# Recognition of an acidic helix, loop and exposed strand by a nanobody

A protein surface that mixes carboxylates, hydrophobic side chains and exposed backbone poses a difficult chemical problem. A binder must cover the nonpolar patches while compensating every polar group that it takes away from water. The target here, a response regulatory domain-containing protein, presented such a surface to a nanobody (VHH). All structures and binding changes described here were computed by a predictive model, and none was measured.

Target sequence: MRVLFVDDEADILELIEIAIDFEDDIHPVFAPSGLEAIELIQAEPFDVIVLDVMMPWPDGPEVLRIARSAENQNNAKIVMCTAKTSPEDEQELRALGADHVLHKPFKPLKLADYLRNL

Starting nanobody: EVQLVESGGGLVQPGGSLRLSCAASGFTISIYRVSWVRQAPGKGLEWIGRIRLFGGGVYNPSLKSLVTISRDNSKNTLYLQMNSLRAEDTATYYCAKGSSRGYGSNSVGGLAYWGQGTTVTVSS

Backbone model:
């Protein structure tokens, strides 16, 4: 399972890497910005894209829009990570094309099982 | 062209130390899982460890106290520091990477590109 993790906070990406160190079925790619995420999305297909909502432009919603326009990502599941918990915020992300919403903070040790059950 | 070139091998006395280098070209070492592996004469491949993408090593538990893996991104080079060497550490040492980003697990499985190796001989 190829997973793209997008978050502008490098310490969050490092925490994710450590949490999945021993998960041999997860092949992570990390993007520290929306710009790098867009380049990766256009270059190769992913099984899952885990995308932080709040980043400097291009933000999570903009990256989501581009991923949904990319033919090589037709089979990708897109998970939006947000600290916001309202049903209205979740509905907005789903209307933009998100498959799932993961609320922050999430439990790093549970991340692999979460990704496997999407 | 992807290339991995190991260096720093040689003859060392028991109890000695060596630092091996793996110079990478054709890819950026900081975005791939790159491993150290060894093969003693007449034996199979033994995975030593790898470097995390964000730094720090992941090690074979049986070798954890003997080795340290580090990376210099400005030189596109991976290092293996070995201490307290024993005759049983005599081997050819390789660096290797997976076929693409995120491949290359905690074993020799999934390693697709290999260097030619550098030989370490531990002998009195």
């Amino acid at each position: 399972m190829r997973v793209l993790f997008v978050d502008d906070e490098a310490d969050i990406l490092e925490l994710i890497e450590i949490a999945i160190d021993f998960e041999d079925d997860i092949h992570p790619v990390f993007a520290p910005s929306g710009l790098e995420a867009i380049e990766l999305i256009q270059a190769e297909p992913f099984d899952v894209i885990v995308l932080d909502v709040m980043m400097p432009w291009p933000d999570g919603p903009e990256v989501l829009r581009i991923a949904r326009s990319a033919e090589n990502q037709n089979n990708a599941k897109i998970v939006m990570c947000t600290a916001k918990t309202s049903p209205e915020d979740e509905q907005e992300l789903r209307a933009l094309g998100a498959d799932h919403v993961l609320h922050k903070p999430f439990k790093p040790l549970k991340l692999a099982d979460y990704l496997r059950n999407l | 062209e992807v290339q991995l070139v190991e260096s720093g091998g040689g003859l060392v006395q028991p109890g000695g130390s060596l630092r091996l280098s793996c110079a990478a070209s054709g890819f950026t070492i900081s975005i791939y899982r790159v491993s150290w592996v060894r093969q003693a004469p007449g034996k199979g491949l033994e995975w030593i460890g790898r470097i995390r993408l964000f730094g720090g090593g992941v090690y074979n538990p049986s070798l954890k106290s003997l080795v340290t893996i580090s990376r210099d991104n400005s030189k596109n080079t991976l290092y293996l520091q070995m201490n307290s060497l024993r005759a049983e550490d005599t081997a050819t040492y390789y660096c290797a990477k997976g076929s693409s980003r995120g491949y290359g697990s905690n074993s020799v499985g999934g390693l697709a590109y290999w260097g030619q190796g550098t030989t370490v001989t531990v002998s009195s």

Residues are numbered sequentially along each chain, without an antibody numbering scheme. In the starting model, the binder's CDR2 lay against the target helix bearing Glu17 and the loop bearing Asp21 and Phe22. CDR1 touched target Pro28, while CDR3 reached the strand residues Arg2, His27 and Val29. Each variant was made from the best design so far and compared with it.

## CDR3 along the target's loop and strands

The first mutation, Ser105→Arg, replaced a binder residue that only grazed target Asp24. In the prediction, this variant behaved as a severely compromised binder and was set aside. It had no reliably placed complex, so contacts could not explain the loss. A nearby carboxylate was evidently not enough to favor arginine in this design.

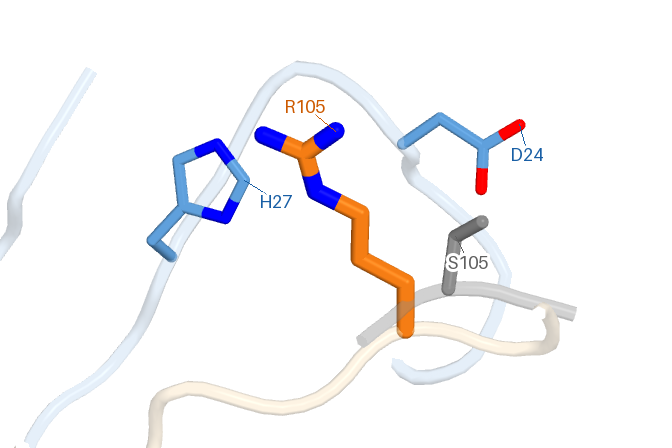
Ser105→Arg near target Asp24 and His27, with the old side chain in gray, the new one in orange and target residues in blue. Here and below, any dashes link polar atoms that lie close in one sampled model; the description keeps to bonds found in a majority of the models.

Arg101→Tyr and Gly102→Lys were then made together. Binder Arg101 had formed a backbone hydrogen bond to target Arg2 and rested against Val29 and Leu40, while Gly102 had brushed His27 and Pro28. The binder bearing both mutations was predicted to stick far worse than the starting design. No dependable binding mode emerged. The new side chains may have crowded the strand, but their effects could not be separated.

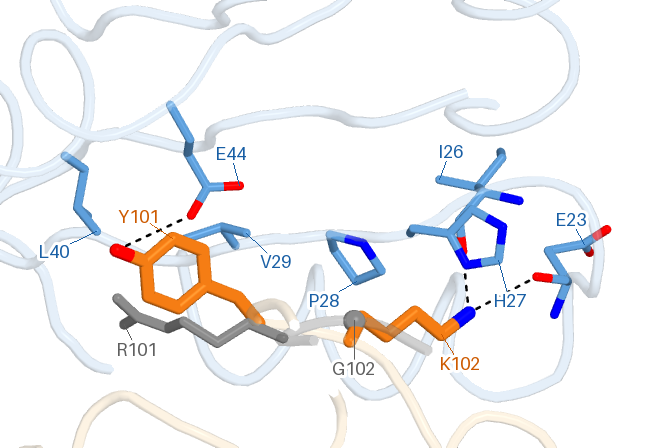
Arg101→Tyr and Gly102→Lys, with target residues including His27, Pro28, Val29 and Leu40.

Arg101→Gly, made alone, removed the side chain that lay against target Val29 and Leu40. It was predicted to leave the nanobody a much poorer binder, and the model could not place it with confidence. Glycine can still form backbone hydrogen bonds, so lost packing or a more flexible loop was the likelier cause.

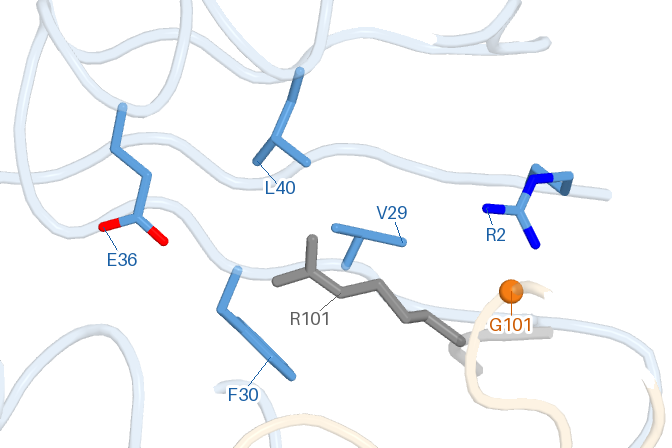
Arg101→Gly laid onto the earlier design's pose, near target Arg2, Val29, Phe30 and Leu40.

## Contacts around target Pro28, Val29 and Phe30

Leu53→Pro altered a CDR2 residue that contacted target Glu17 and Phe30 and hydrogen-bonded to Glu17 through its backbone. In the calculation, the mutation appeared to compromise binding severely, leaving no trustworthy complex. Proline lacks an amide hydrogen and restricts the backbone, so it probably disrupted the hydrogen bond as well as leucine's packing.

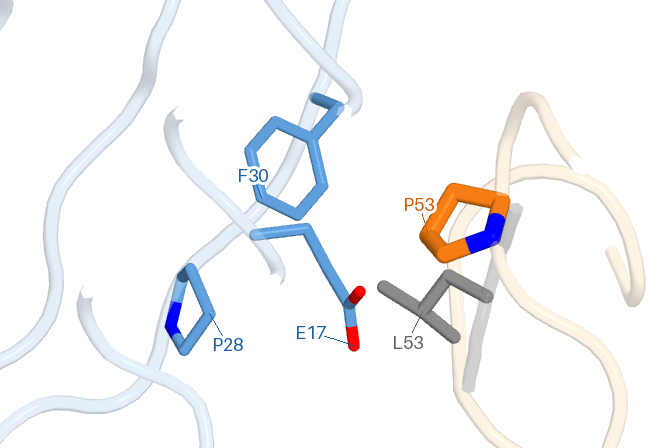
Leu53→Pro beside target Glu17, Pro28 and Phe30.

Arg101→Phe put an aromatic ring at the binder position that met target Arg2, Val29 and Leu40. This variant behaved as a greatly weakened binder in the model, and its orientation on the target was uncertain. Taken with the glycine result, this suggested that hydrophobic bulk could not replace arginine's flexible reach or positive charge.

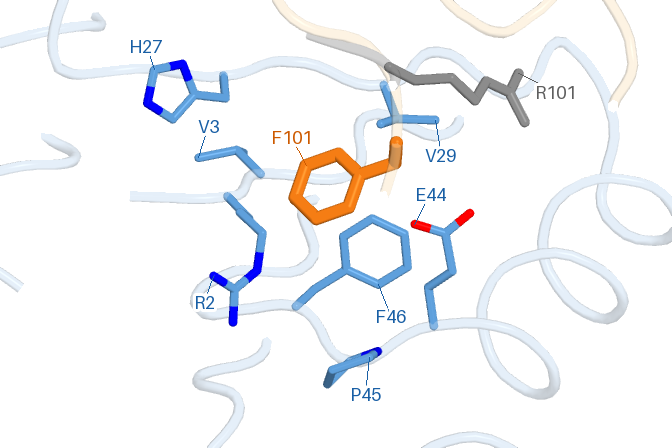
Arg101→Phe among target residues including Arg2, Val29, Glu44 and Phe46.

In CDR1, Arg33→Met changed a residue that leaned on target Pro28. The binder bearing it was expected to stick about as well as the starting design, which remained the best so far. Methionine kept the Pro28 contact, suggesting that this packing did not require a positive charge.

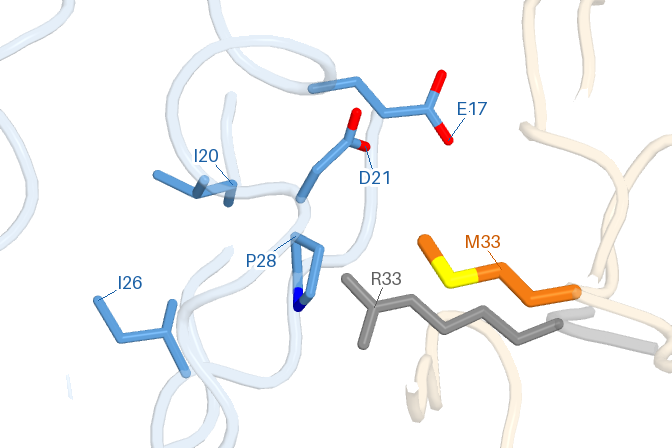
Arg33→Met with target Pro28 and nearby Glu17, Ile20, Asp21 and Ile26.

## The flanks of the site and the acidic loop

Ser100→Arg lengthened a CDR3 residue that had made only glancing contact with target Arg2. The mutation was predicted to make the nanobody a better binder and was carried forward. Arg100 formed a salt bridge with target Glu44 and lay against Arg2, while binder Ser105 gained a hydrogen bond to target Asp24. These gains apparently outweighed the proximity of two positive charges. Arginines can pack together, particularly when a carboxylate offsets their repulsion.

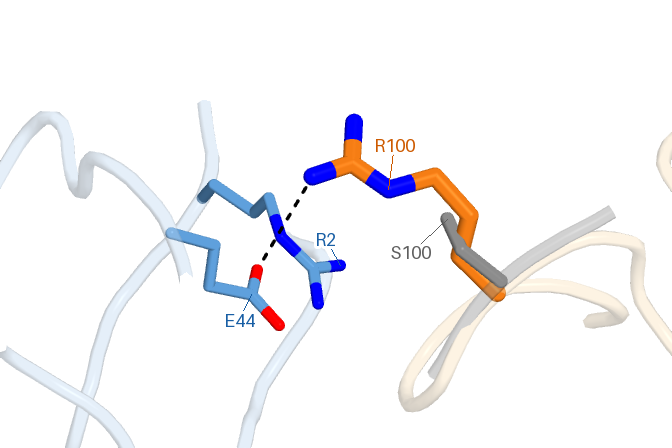
Ser100→Arg with target Arg2 and Glu44.

The next variant combined Phe54→Val with Arg100→Gly. Binder Phe54 had covered target Leu13, Glu14, Glu17 and Phe30, with a backbone hydrogen bond to Glu17, and Arg100 had supplied the Glu44 salt bridge. The pair appeared to reduce computed binding sharply, and no well-defined complex was obtained. Shortening both side chains probably weakened two separate patches, although neither mutation could be blamed individually.

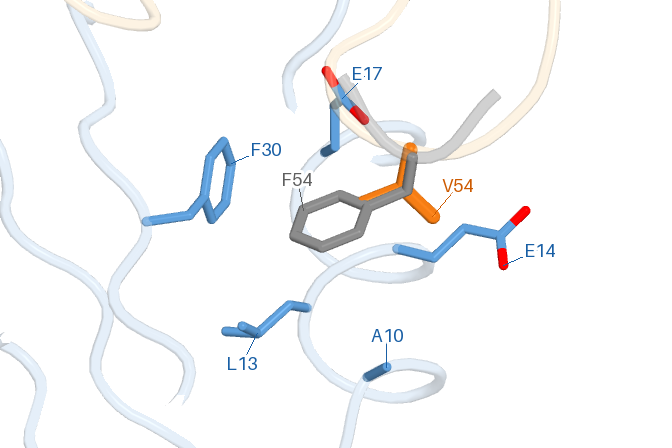
Phe54→Val laid onto the earlier design's pose, near target Leu13, Glu14, Glu17 and Phe30.

Tyr103→Lys replaced the CDR3 ring that rested on target Arg2 and His27. The modelled variant behaved as a badly compromised binder, with no settled position on the target. Lysine presumably lacked the flat surface suited to these neighbors, and it would have brought another positive charge toward Arg2.

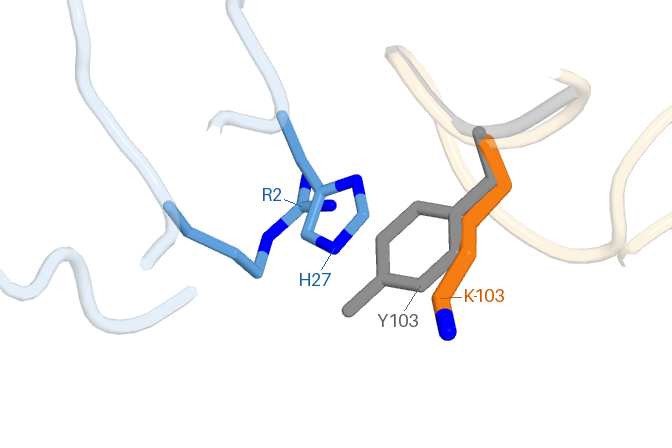
Tyr103→Lys beside target Arg2 and His27.

Arg101→Gly was then made in the design carrying Arg100. Here binder Arg101 touched target Val29 and formed two hydrogen bonds, one from its own backbone to Arg2 and one to the backbone of Phe30. The glycine variant was predicted to stick far worse than the best design so far and could not be positioned reliably. The adjacent arginine apparently could not take over these duties.

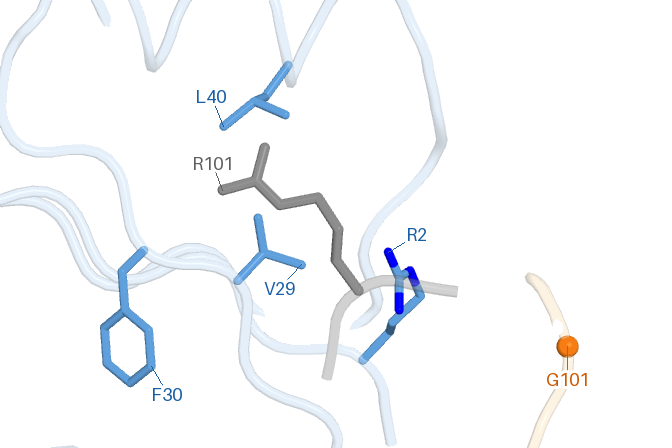
Arg101→Gly superimposed on the earlier design's pose, with target Arg2, Val29, Phe30 and Leu40.

Arg50→Gln neutralized a CDR2 residue that held target Asp21 by both a salt bridge and a hydrogen bond to its backbone. The result was predicted to be a much poorer binder, without a credible bound arrangement. Glutamine can donate hydrogen bonds, but it is shorter and uncharged, and probably could not reproduce this double grip.

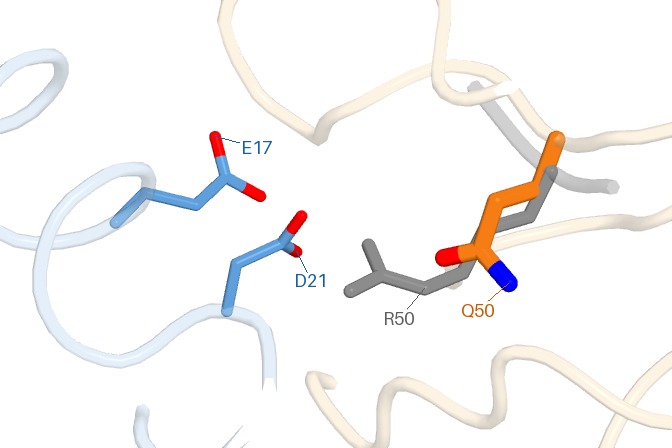
Arg50→Gln near target Glu17 and Asp21.

Arg33→Val and Arg100→Asp together changed the binder residues that met target Pro28 and the Arg2 and Glu44 pair, respectively. In the prediction, they appeared to damage binding heavily, and the geometry of the complex was unresolved. Aspartate facing Glu44 could have turned attraction into repulsion, though the short, branched valine may also have contributed.

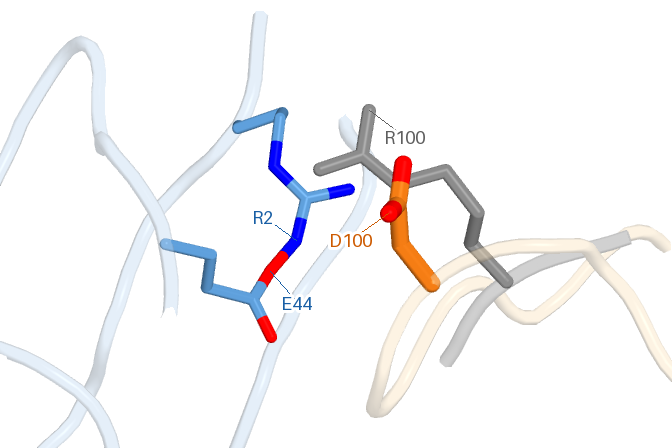
Arg100→Asp with target Arg2 and Glu44.

## CDR1 and CDR2 around the helix

Phe54→Trp enlarged the binder ring lying across target Leu13, Glu14, Glu17 and Phe30. This variant behaved as a much weaker binder in the calculation. Tryptophan retained the backbone hydrogen bond and most of the packing, but no longer packed against Glu17. Farther away, binder Arg100 lost its salt bridge to target Glu44, Gly102 lost a backbone hydrogen bond to His27, and Ser105 lost its bond to Asp24. The larger ring may have shifted the whole nanobody, so that a modest local change disturbed CDR3.

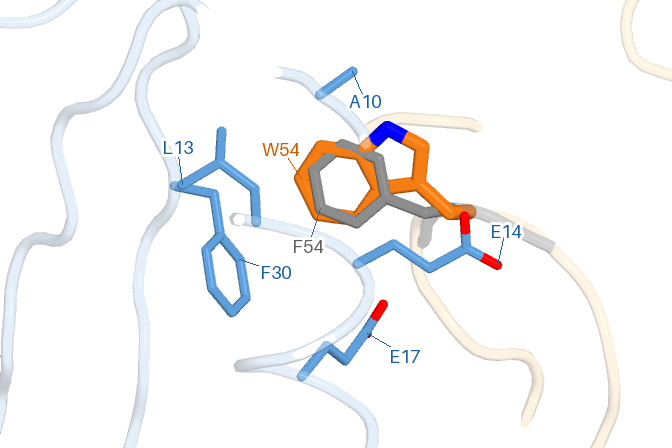
Phe54→Trp with target Ala10, Leu13, Glu14, Glu17 and Phe30.

Arg33→Met was tried again, now alongside Arg100, at the binder's contact with target Pro28. The variant was predicted to stick about as well as the best design so far and was not retained. Methionine preserved the packing, while the hydrogen bond from binder Ser105 to target Asp24 disappeared. That bond therefore seemed to contribute little.

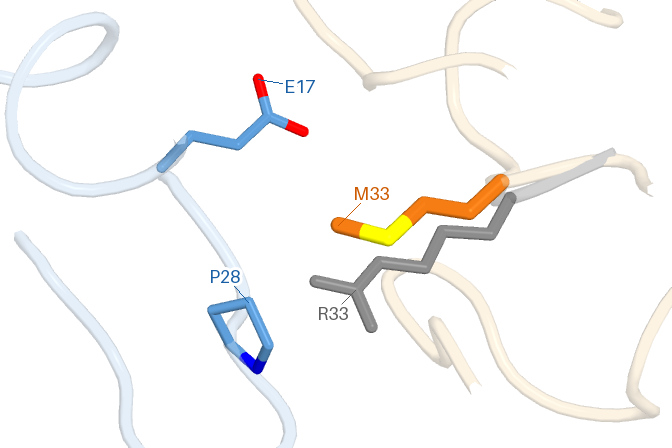
Arg33→Met beside target Glu17 and Pro28.

Arg33→Tyr placed a phenol at the same Pro28 contact. It was predicted to yield a better binder and joined Arg100 in the best design so far. Tyr33 kept the packing and added a hydrogen bond to target Glu17. Binder Asn106 replaced Ser105 as a hydrogen-bond partner of target Asp24, and Phe54 ceased to pack against Glu17. Since methionine had offered packing without a gain, the tyrosine hydroxyl was a plausible source of the improvement.

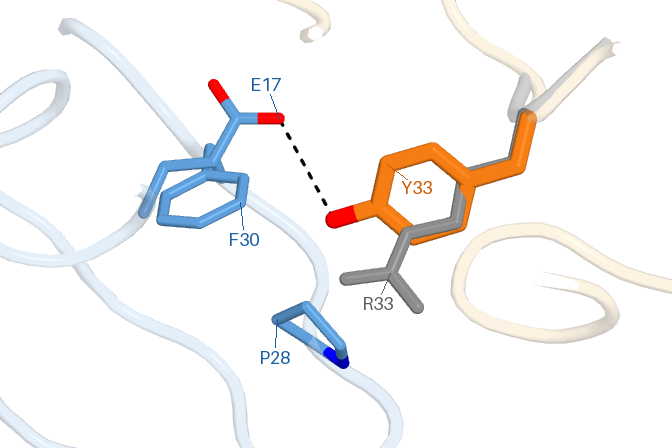
Arg33→Tyr with target Glu17, Pro28 and Phe30.

Tyr33→Phe was next combined with Val58→Lys. Binder Tyr33 had engaged target Glu17 and Pro28, while Val58 had sat against Asp21 and Phe22. Together the mutations appeared to impair modelled binding greatly, and no convincing complex remained. Removing the hydroxyl would have eliminated its bond to Glu17, and lysine may have suited Phe22 poorly despite the neighboring aspartate. This variant could not distinguish the two explanations.

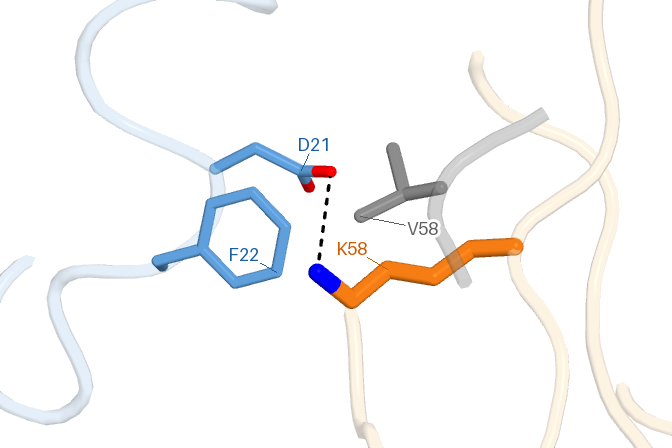
Val58→Lys beside target Asp21 and Phe22.

## Where the acidic loop meets the strand

Gly102→Glu added a side chain where the binder's backbone hydrogen-bonded to target His27. In the model, the variant behaved as a severely compromised binder whose placement was unreliable. Glycine may have permitted a close approach or a backbone conformation that glutamate could not match. Added negative charge may also have been unwelcome on this acidic target.

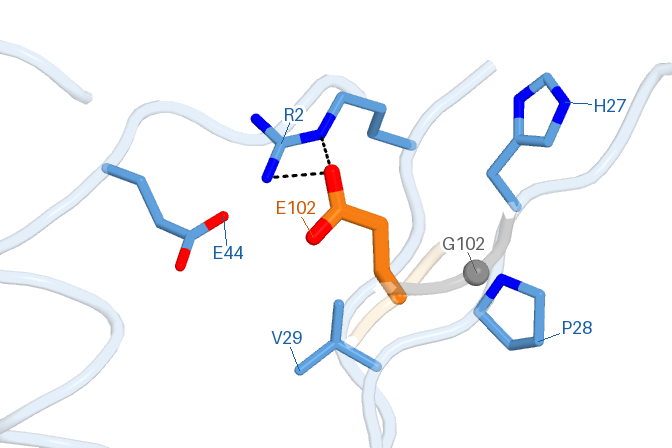
Gly102→Glu among target Arg2, His27, Pro28, Val29 and Glu44.

Ile31→Tyr in CDR1 and Ser105→Arg in CDR3 changed two residues that had no persistent target contact at this stage. The binder bearing both was predicted to stick better than the best design so far, and both were kept. Tyr31 made no stable contact, whereas Arg105 hydrogen-bonded to the backbones of target Ile20, Asp21, Glu23 and Ile26 and lay against Pro28. Binder Tyr33 gave up its Pro28 contact, and Phe54 regained its packing against Glu17.

A guanidinium group can donate hydrogen bonds to several carbonyls at once, which offered a plausible explanation, although an indirect contribution from Tyr31 could not be excluded. Ser105→Arg alone had fared very badly in the starting design. Its fit therefore seemed to depend on one or more of Tyr31, Tyr33 and Arg100.

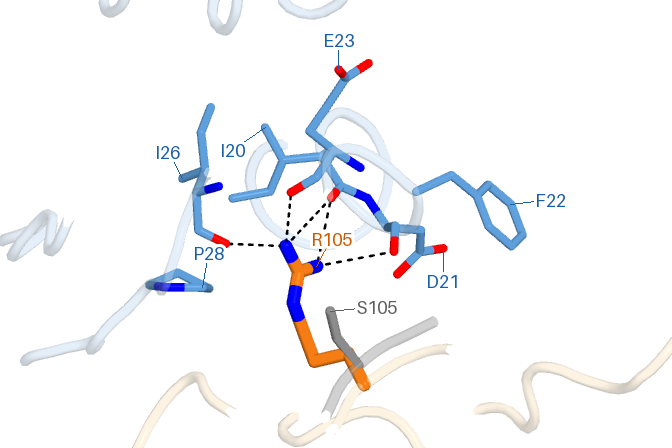
Ser105→Arg with target Ile20, Asp21, Phe22, Glu23, Ile26 and Pro28.

## The assembled interface

The best design overall carried Ile31→Tyr, Arg33→Tyr, Ser100→Arg and Ser105→Arg. It was predicted to bind far better than the starting nanobody, and its interface was modelled with confidence.

Final nanobody: EVQLVESGGGLVQPGGSLRLSCAASGFTISYYYVSWVRQAPGKGLEWIGRIRLFGGGVYNPSLKSLVTISRDNSKNTLYLQMNSLRAEDTATYYCAKGSRRGYGRNSVGGLAYWGQGTTVTVSS

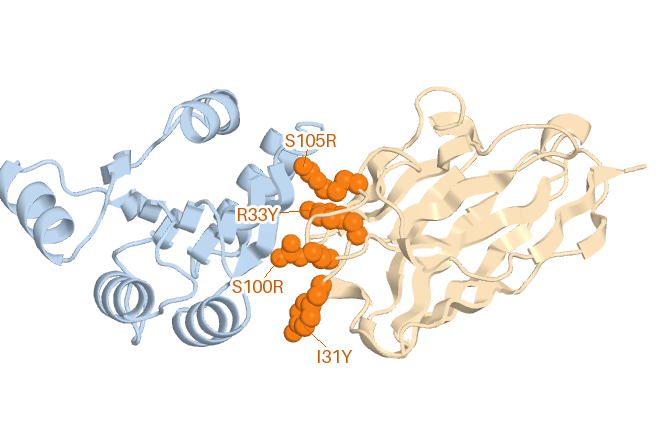
The whole final complex, with the target in pale blue, the binder in pale orange and side chains that differ from the start as orange spheres.

The predictions favored a binder with precisely placed arginines. Arg50 and Arg52 paired with target Asp21, although position 52 was never varied. Arg100 reached Glu44, Arg101 followed the strand at Val29 and Phe30, and Arg105 engaged the backbone around the acidic loop, but only in the company of the other retained mutations. Around these charges, the preferred binder residues were Leu53 and Phe54 against the helix and target Phe30, a hydrogen-bonding tyrosine at 33 facing Glu17, and Gly102 and an aromatic Tyr103 beside His27.

The predictions disfavored proline at binder position 53, a larger ring at 54, glutamine at 50, glutamate at 102 and every replacement tried at 101. Positive charge alone was a poor guide, since lysine at 103 was strongly disfavored and arginine at 33 was dispensable. Charge appeared to help where it could reach a carboxylate or backbone carbonyls while leaving the neighboring packing largely intact.